Designing a minibinder for a TetR family transcriptional regulator

How can a small helical protein grip a surface where aromatic rings sit among charged side chains and exposed backbone? This site on a TetR family transcriptional regulator poses that problem, since covering nonpolar surface is generally favorable, while burying a polar group without a partner is costly. All structures and binding effects here come from computation, and none is an experimental finding.

Target sequence: MTPSPTAARATAGREPKQERAVRTRAQVLETAAELFAERGYDATSIVDIAERVGMTKGAVYFHFKNKEAMAIAVVESNYDRWPALLREVRTENLDPRSTVLALLDRTARAFHTDRTIQAGARLQSERSLIGTPLPEPYVGWIDLLAGLFEEAERAGQLKKGLNPRTAARVVVSSFYGMQHISDVLHHRADLMERWRELRDITLEAVLPSDQAPA

Starting binder: GRRRDDDEDEEALREFLERLRRRMRRRARRFSDDRDEDDLYDAFFELFEAFYEELERFLEENGLPGSEYSEDAMEKLWSYMEELFQEMRRRRRR

Here is the predicted structure of the unmutated complex.
Amino acid sequence: MTPSPTAARATAGREPKQERAVRTRAQVLETAAELFAERGYDATSIVDIAERVGMTKGAVYFHFKNKEAMAIAVVESNYDRWPALLREVRTENLDPRSTVLALLDRTARAFHTDRTIQAGARLQSERSLIGTPLPEPYVGWIDLLAGLFEEAERAGQLKKGLNPRTAARVVVSSFYGMQHISDVLHHRADLMERWRELRDITLEAVLPSDQAPA
Amino acid sequence: GRRRDDDEDEEALREFLERLRRRMRRRARRFSDDRDEDDLYDAFFELFEAFYEELERFLEENGLPGSEYSEDAMEKLWSYMEELFQEMRRRRRR
């Protein structure tokens, strides 16, 4: 027999030090992401993270056994973000072309403003410096977009003769190149302008707005 | 006197970690069986922090801070804590 819900909820009005420490895993991860985005993986230390978040080294290590584990956790948190965005876009009942464009617009906004997303991008660009393999980059994005381009193909919206997976690879490559260059040269200040250019050139070529249905 | 070689340092650290593991197990098994999962997690947080301090002190006293030994030892301590936490969770579900 499993136990009933505990009386722990009845005591929640008074936060013991232990409960605050348990809830600090999210704070540690967020702080690590800020430092990774700001300084990169190699230049960020456990000491830096502990000082920034206001915790002891032991408390930080309790949540994450090493810096590699923190990097993996940042990347994994981003990994779940993109399917969630697609689910949100699908509630709008858009055609396949509009679904792709809406998804990528929201993605560009996330790269523009979300430090955890920015940290993940930087960690993947620095993956050779990290001693443990990060979750494989790009493949989940390519799979997700390939599925959307298959829907667009069935609706007659994909450029005739273009393979959906090929389209996905090209678009993912272009998007990551765009956000990377914007980051390196301008700290992403121009990112939304560069996204509109990519949309108007590359996405228009892949999903022509004036193409007759097959 | 010659400094202890790497094999002697590794053996001393291994023995220290085994003693820590046994002590962690003893203290964890004394936790109340009627704790809910949040209380169990908080108890392990305090247990880990105490033994982390002991490990750090051992490393300092033996001239090992910042070495590959200290990184390995830290990961082993973390692994011991995780093993015990999962064992106690399984026990309470029964």

Every edit is to the binder. Each variant is compared with the working design, the best so far, which at first is the starting binder.

1. If we introduce D42Q and F48M, should we expect the binder to improve? Prediction: no, expect a decline. On binder helix 2, D42 rests against target Q18, and F48 against target Y61 and F62. The variant cannot be placed reliably on the target. Flexible methionine may cover those rings less well than phenylalanine, but the two edits cannot be separated.

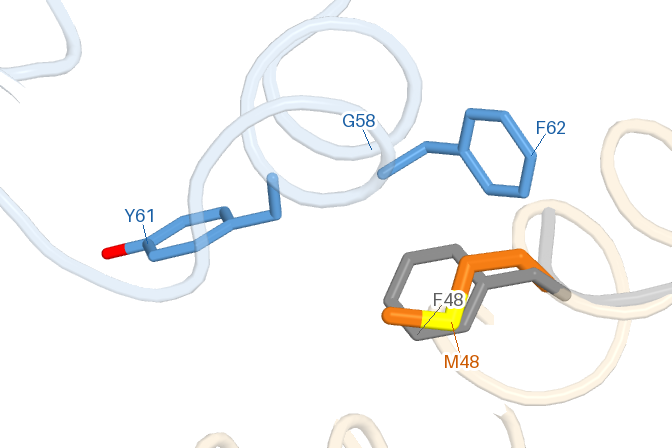
F48M beside target G58, Y61 and F62, with the old side chain gray, the new one orange and target residues blue. Here and below, any dashes link polar atoms that lie close in one sampled model; the text goes by what most predictions agree on, which may be fewer bonds.

2. Which binds more strongly, the working design or a variant with F44L, F45Y, E49K and E75K? Prediction: the working design. Binder F44 grazes target F62, F45 lies against target A59 and F62, and E49 and E75 hydrogen-bond to target T56 and N66, respectively. No dependable binding arrangement emerges after the edits. Lysine cannot accept hydrogen bonds as glutamate does, which may contribute.

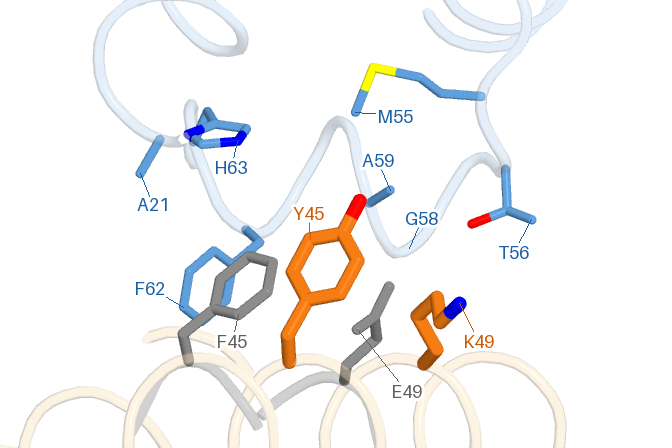
F45Y and E49K near target T56, A59 and F62.

3. Would you expect F45G and F48R to help the binder engage the target? Prediction: no, they should hinder engagement. The two phenylalanines together cover target A59, Y61 and F62. Glycine removes a side chain and tends to loosen helices, while arginine brings charge to a nonpolar contact. Either could explain why the variant's placement is uncertain.

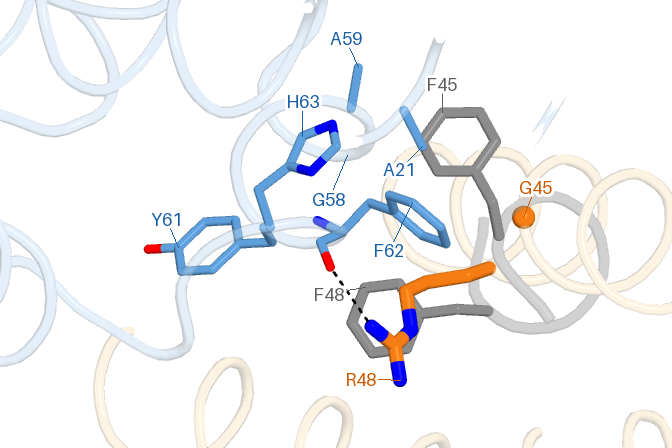
F45G and F48R near target A59, Y61 and F62.

4. Does a variant with F44H, E49L, Y52R and M81L bind more tightly than the working design? Prediction: no, less tightly. Binder Y52 lies along target K57, G58 and Y61, M81 and (faintly) F44 touch target F62, and E49 bonds to target T56. With all these altered and no trustworthy new arrangement, the cause stays open.

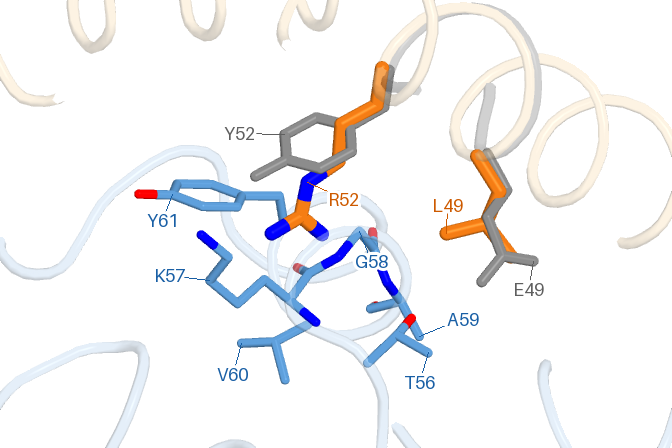
Y52R and E49L near target T56, K57, G58 and Y61.

5. What is the binding consequence of M74W and E75T? Prediction: reduced binding. On binder helix 3, M74 meets target Y61 and E75 hydrogen-bonds to target N66. Tryptophan may be too bulky, or threonine too short to reach, though the variant's contacts are too uncertain to tell.

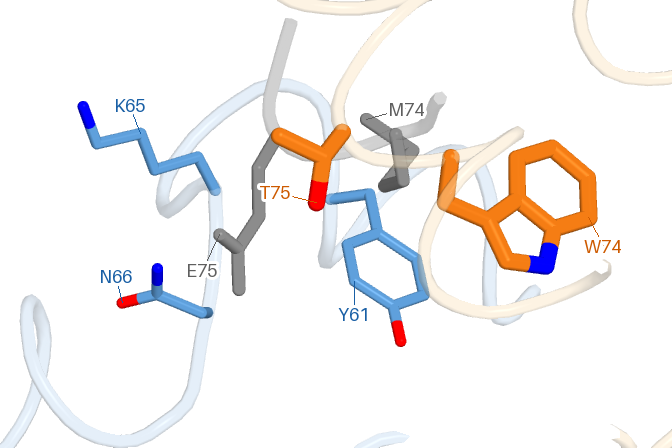
M74W and E75T near target Y61, K65 and N66.

6. Does binding rise after D36L, F45D, M74V and M81L? Prediction: no, it falls. Binder D36 sits in a loop without lasting target contact, while the other three help cover target Y61 and F62. The variant finds no clear seat. A carboxylate beside target A59 and F62 is a plausible liability, because it is costly to strip of water.

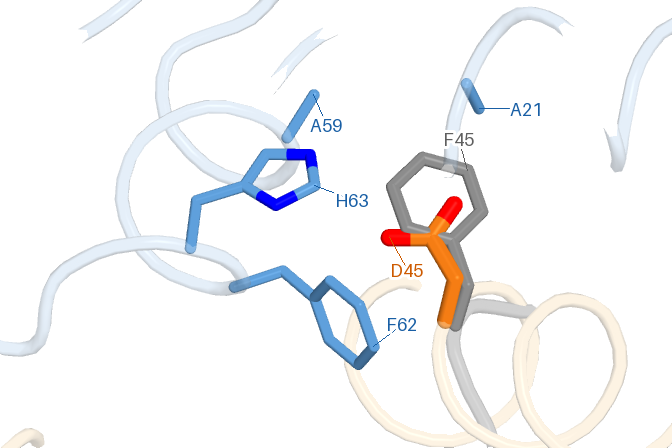
F45D near target A21, A59, F62 and H63.

7. Should we expect improvement from Y41V and E75H? Prediction: no, expect a decline. Binder Y41, on helix 2, reaches target V22 and F62. Valine is much shorter, and histidine may not reproduce the bond from E75 to target N66. The new contacts are unresolved, and the starting binder remains the working design.

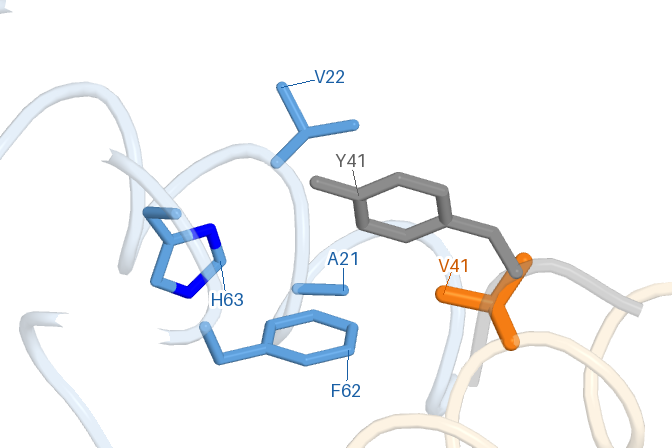
Y41V near target A21, V22, F62 and H63.

8. Which binds more strongly, the working design or a variant with D7P and F45L? Prediction: the variant appears far stronger. Position 7, on binder helix 1, has no stable target contact before or after. L45 keeps phenylalanine's partners, target A59 and F62, but the binder shifts. Its D38 now leans on target R20 and hydrogen-bonds to that residue's backbone, while its D42 forms a salt bridge with R20. Leucine, smaller but still nonpolar, may permit this settling, although proline's share is untested. Both edits are carried forward.

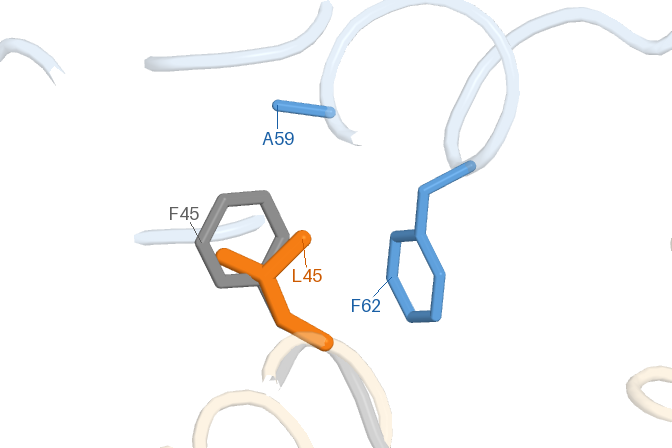
F45L beside target A59 and F62.

9. Would you expect D38N and Y52F to help engagement? Prediction: no, they should hinder it. Binder F52 retains tyrosine's contacts with target K57, G58 and Y61. As the binder shifts, however, N38 gives up target R20 and bonds through its own backbone to target Q18. Losing the acid beside that arginine seems the likelier cause.

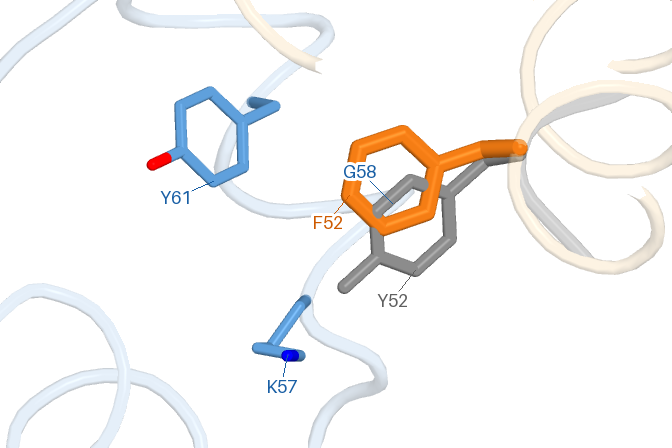
Y52F beside target K57, G58 and Y61.

10. Does a variant with Y41L and W78L bind more tightly? Prediction: no, far less tightly. In the working design, Y41 touches target R20, A21, F62 and H63 and hydrogen-bonds to H63. Binder W78, on helix 3, lies against target F62 and K65 and bonds to the backbone of Y61 and F62. Leucine offers neither a broad ring nor a side-chain hydrogen bond, which may be why no convincing complex emerges.

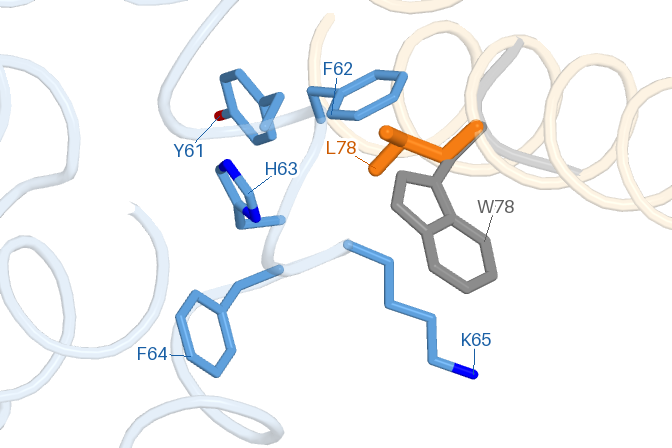
W78L near target Y61, F62 and K65.

11. What do Y52F and W78A do to binding? Prediction: binding is essentially unaltered. Binder F52 keeps the same partners, and A78 touches target Y61 and K65 without tryptophan's hydrogen bonds. The binder shifts: D38 leaves target R20 and L45 leaves target A59, while D38, D39 and D42 engage target K17, D39 through a salt bridge. These gains may offset the losses. Neither edit is kept.

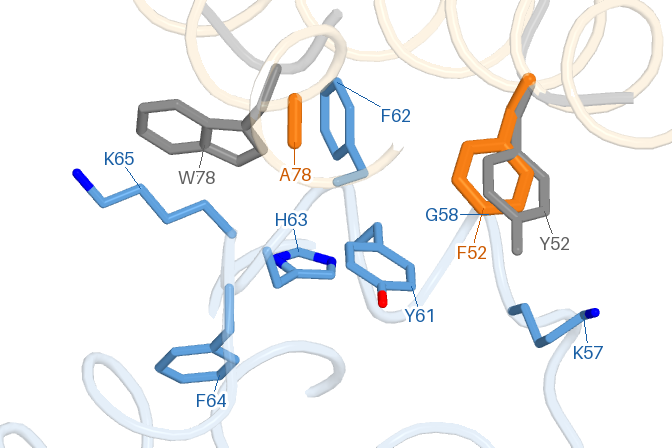
W78A and Y52F near target K57, Y61, F62 and K65.

12. Does binding rise after F48K and E49V? Prediction: no, it stays about flat. Binder F48 covers target G58, Y61 and F62, and E49 bonds to target T56 and touches G58. The variant sits differently, with both new residues against target F62 and K48 bonding to its backbone. This looks like an alternative fit of similar quality, and the working design stands.

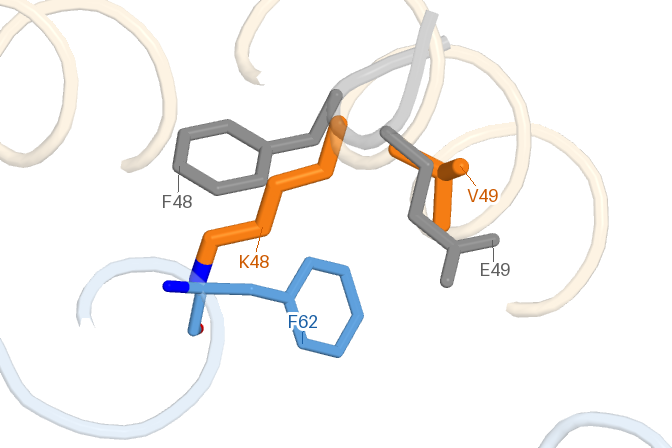
F48K and E49V beside target F62.

13. If we introduce E71Q and E82Q, should the binder improve? Prediction: yes, improvement is expected. Neither glutamate on binder helix 3 holds a target contact, and Q71 makes none either. Q82, however, hydrogen-bonds to the backbone of target F62, plausibly because an amide can donate where a carboxylate cannot. Binder E49 also gains contact with target A59, and binder F85 with target F62. Both edits are carried forward, their separate shares unknown.

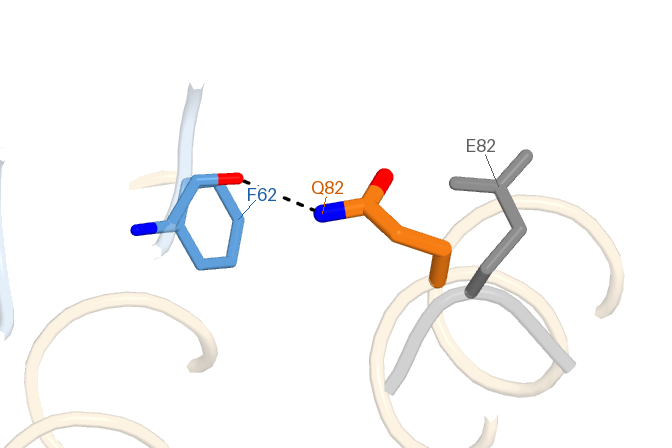
E82Q beside target F62.

14. Which binds more strongly, the working design or a variant with E37V and Y52F? Prediction: the variant appears stronger. On binder helix 2, E37 only brushes target K17, whereas V37 rests against target E19. F52 keeps the same partners. Binder D38 loses a salt bridge with target R20 but gains a bond to it through its own backbone. Since Y52F also appears in variants that do not improve, removing an acid near target E19 may be the useful change. Both edits are kept.

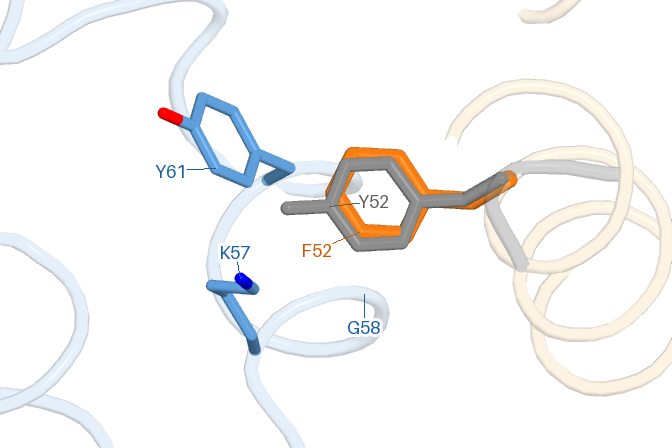
Y52F alongside target K57, G58 and Y61.

15. Would you expect E11A, R29A, M74I and F85Y to help engagement? Prediction: yes, they should help. Binder M74 by now has no lasting target contact, and I74 restores one with target Y61. Y85 stays against target F62, and binder D38 regains its salt bridge with target R20. Positions 11 and 29, on helix 1, hold no target contact, so contacts cannot explain any part they play. No single edit can claim the gain, and all four are kept.

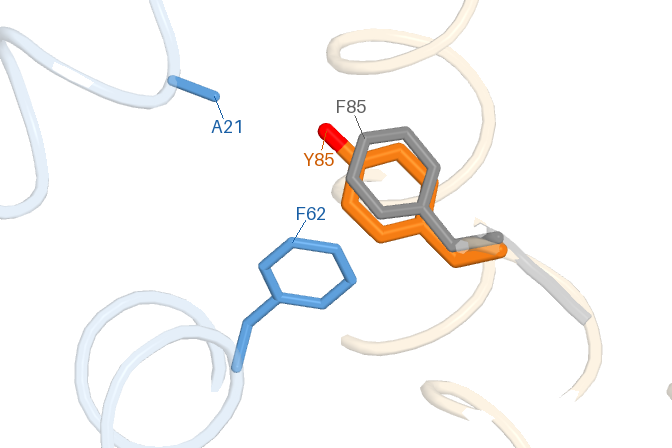
F85Y near target A21 and F62.

This variant is the best overall and is predicted to be far better than the start. It carries D7P, E11A, R29A, E37V, F45L, Y52F, E71Q, M74I, E82Q and F85Y.

Final binder: GRRRDDPEDEAALREFLERLRRRMRRRAARFSDDRDVDDLYDAFLELFEAFFEELERFLEENGLPGSEYSQDAIEKLWSYMQELYQEMRRRRRR

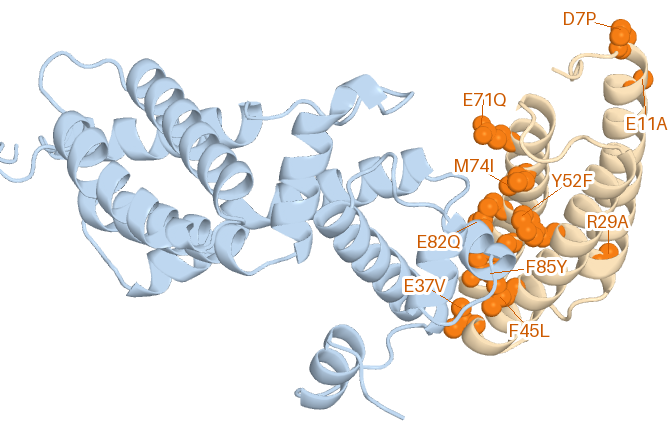
The whole final complex, with the target pale blue, the binder pale orange and side chains that differ from the start as orange spheres.

The predictions favor a nonpolar cradle for target Y61 and F62, built from binder F44, L45, F48 and F52 on helix 2 and I74, W78, M81 and Y85 on helix 3. Hydrogen bonds surround it: binder Y41 to target H63, E49 to T56, E75 to N66, and the donors W78 and Q82 to the target backbone. At the edges, binder acids D38 and D42 pair with target R20 and E56 with target K57, while binder V37 and R89 meet target E19.

The predictions argue against glycine, aspartate or tyrosine at binder position 45, aliphatic replacements for Y41, and loss of the acids at 38 and 75, although each warning rests on combined edits. Positions 48, 49 and 78 can change without predicted loss, but here only when the binder repositions, so each substitution is best judged across the whole interface.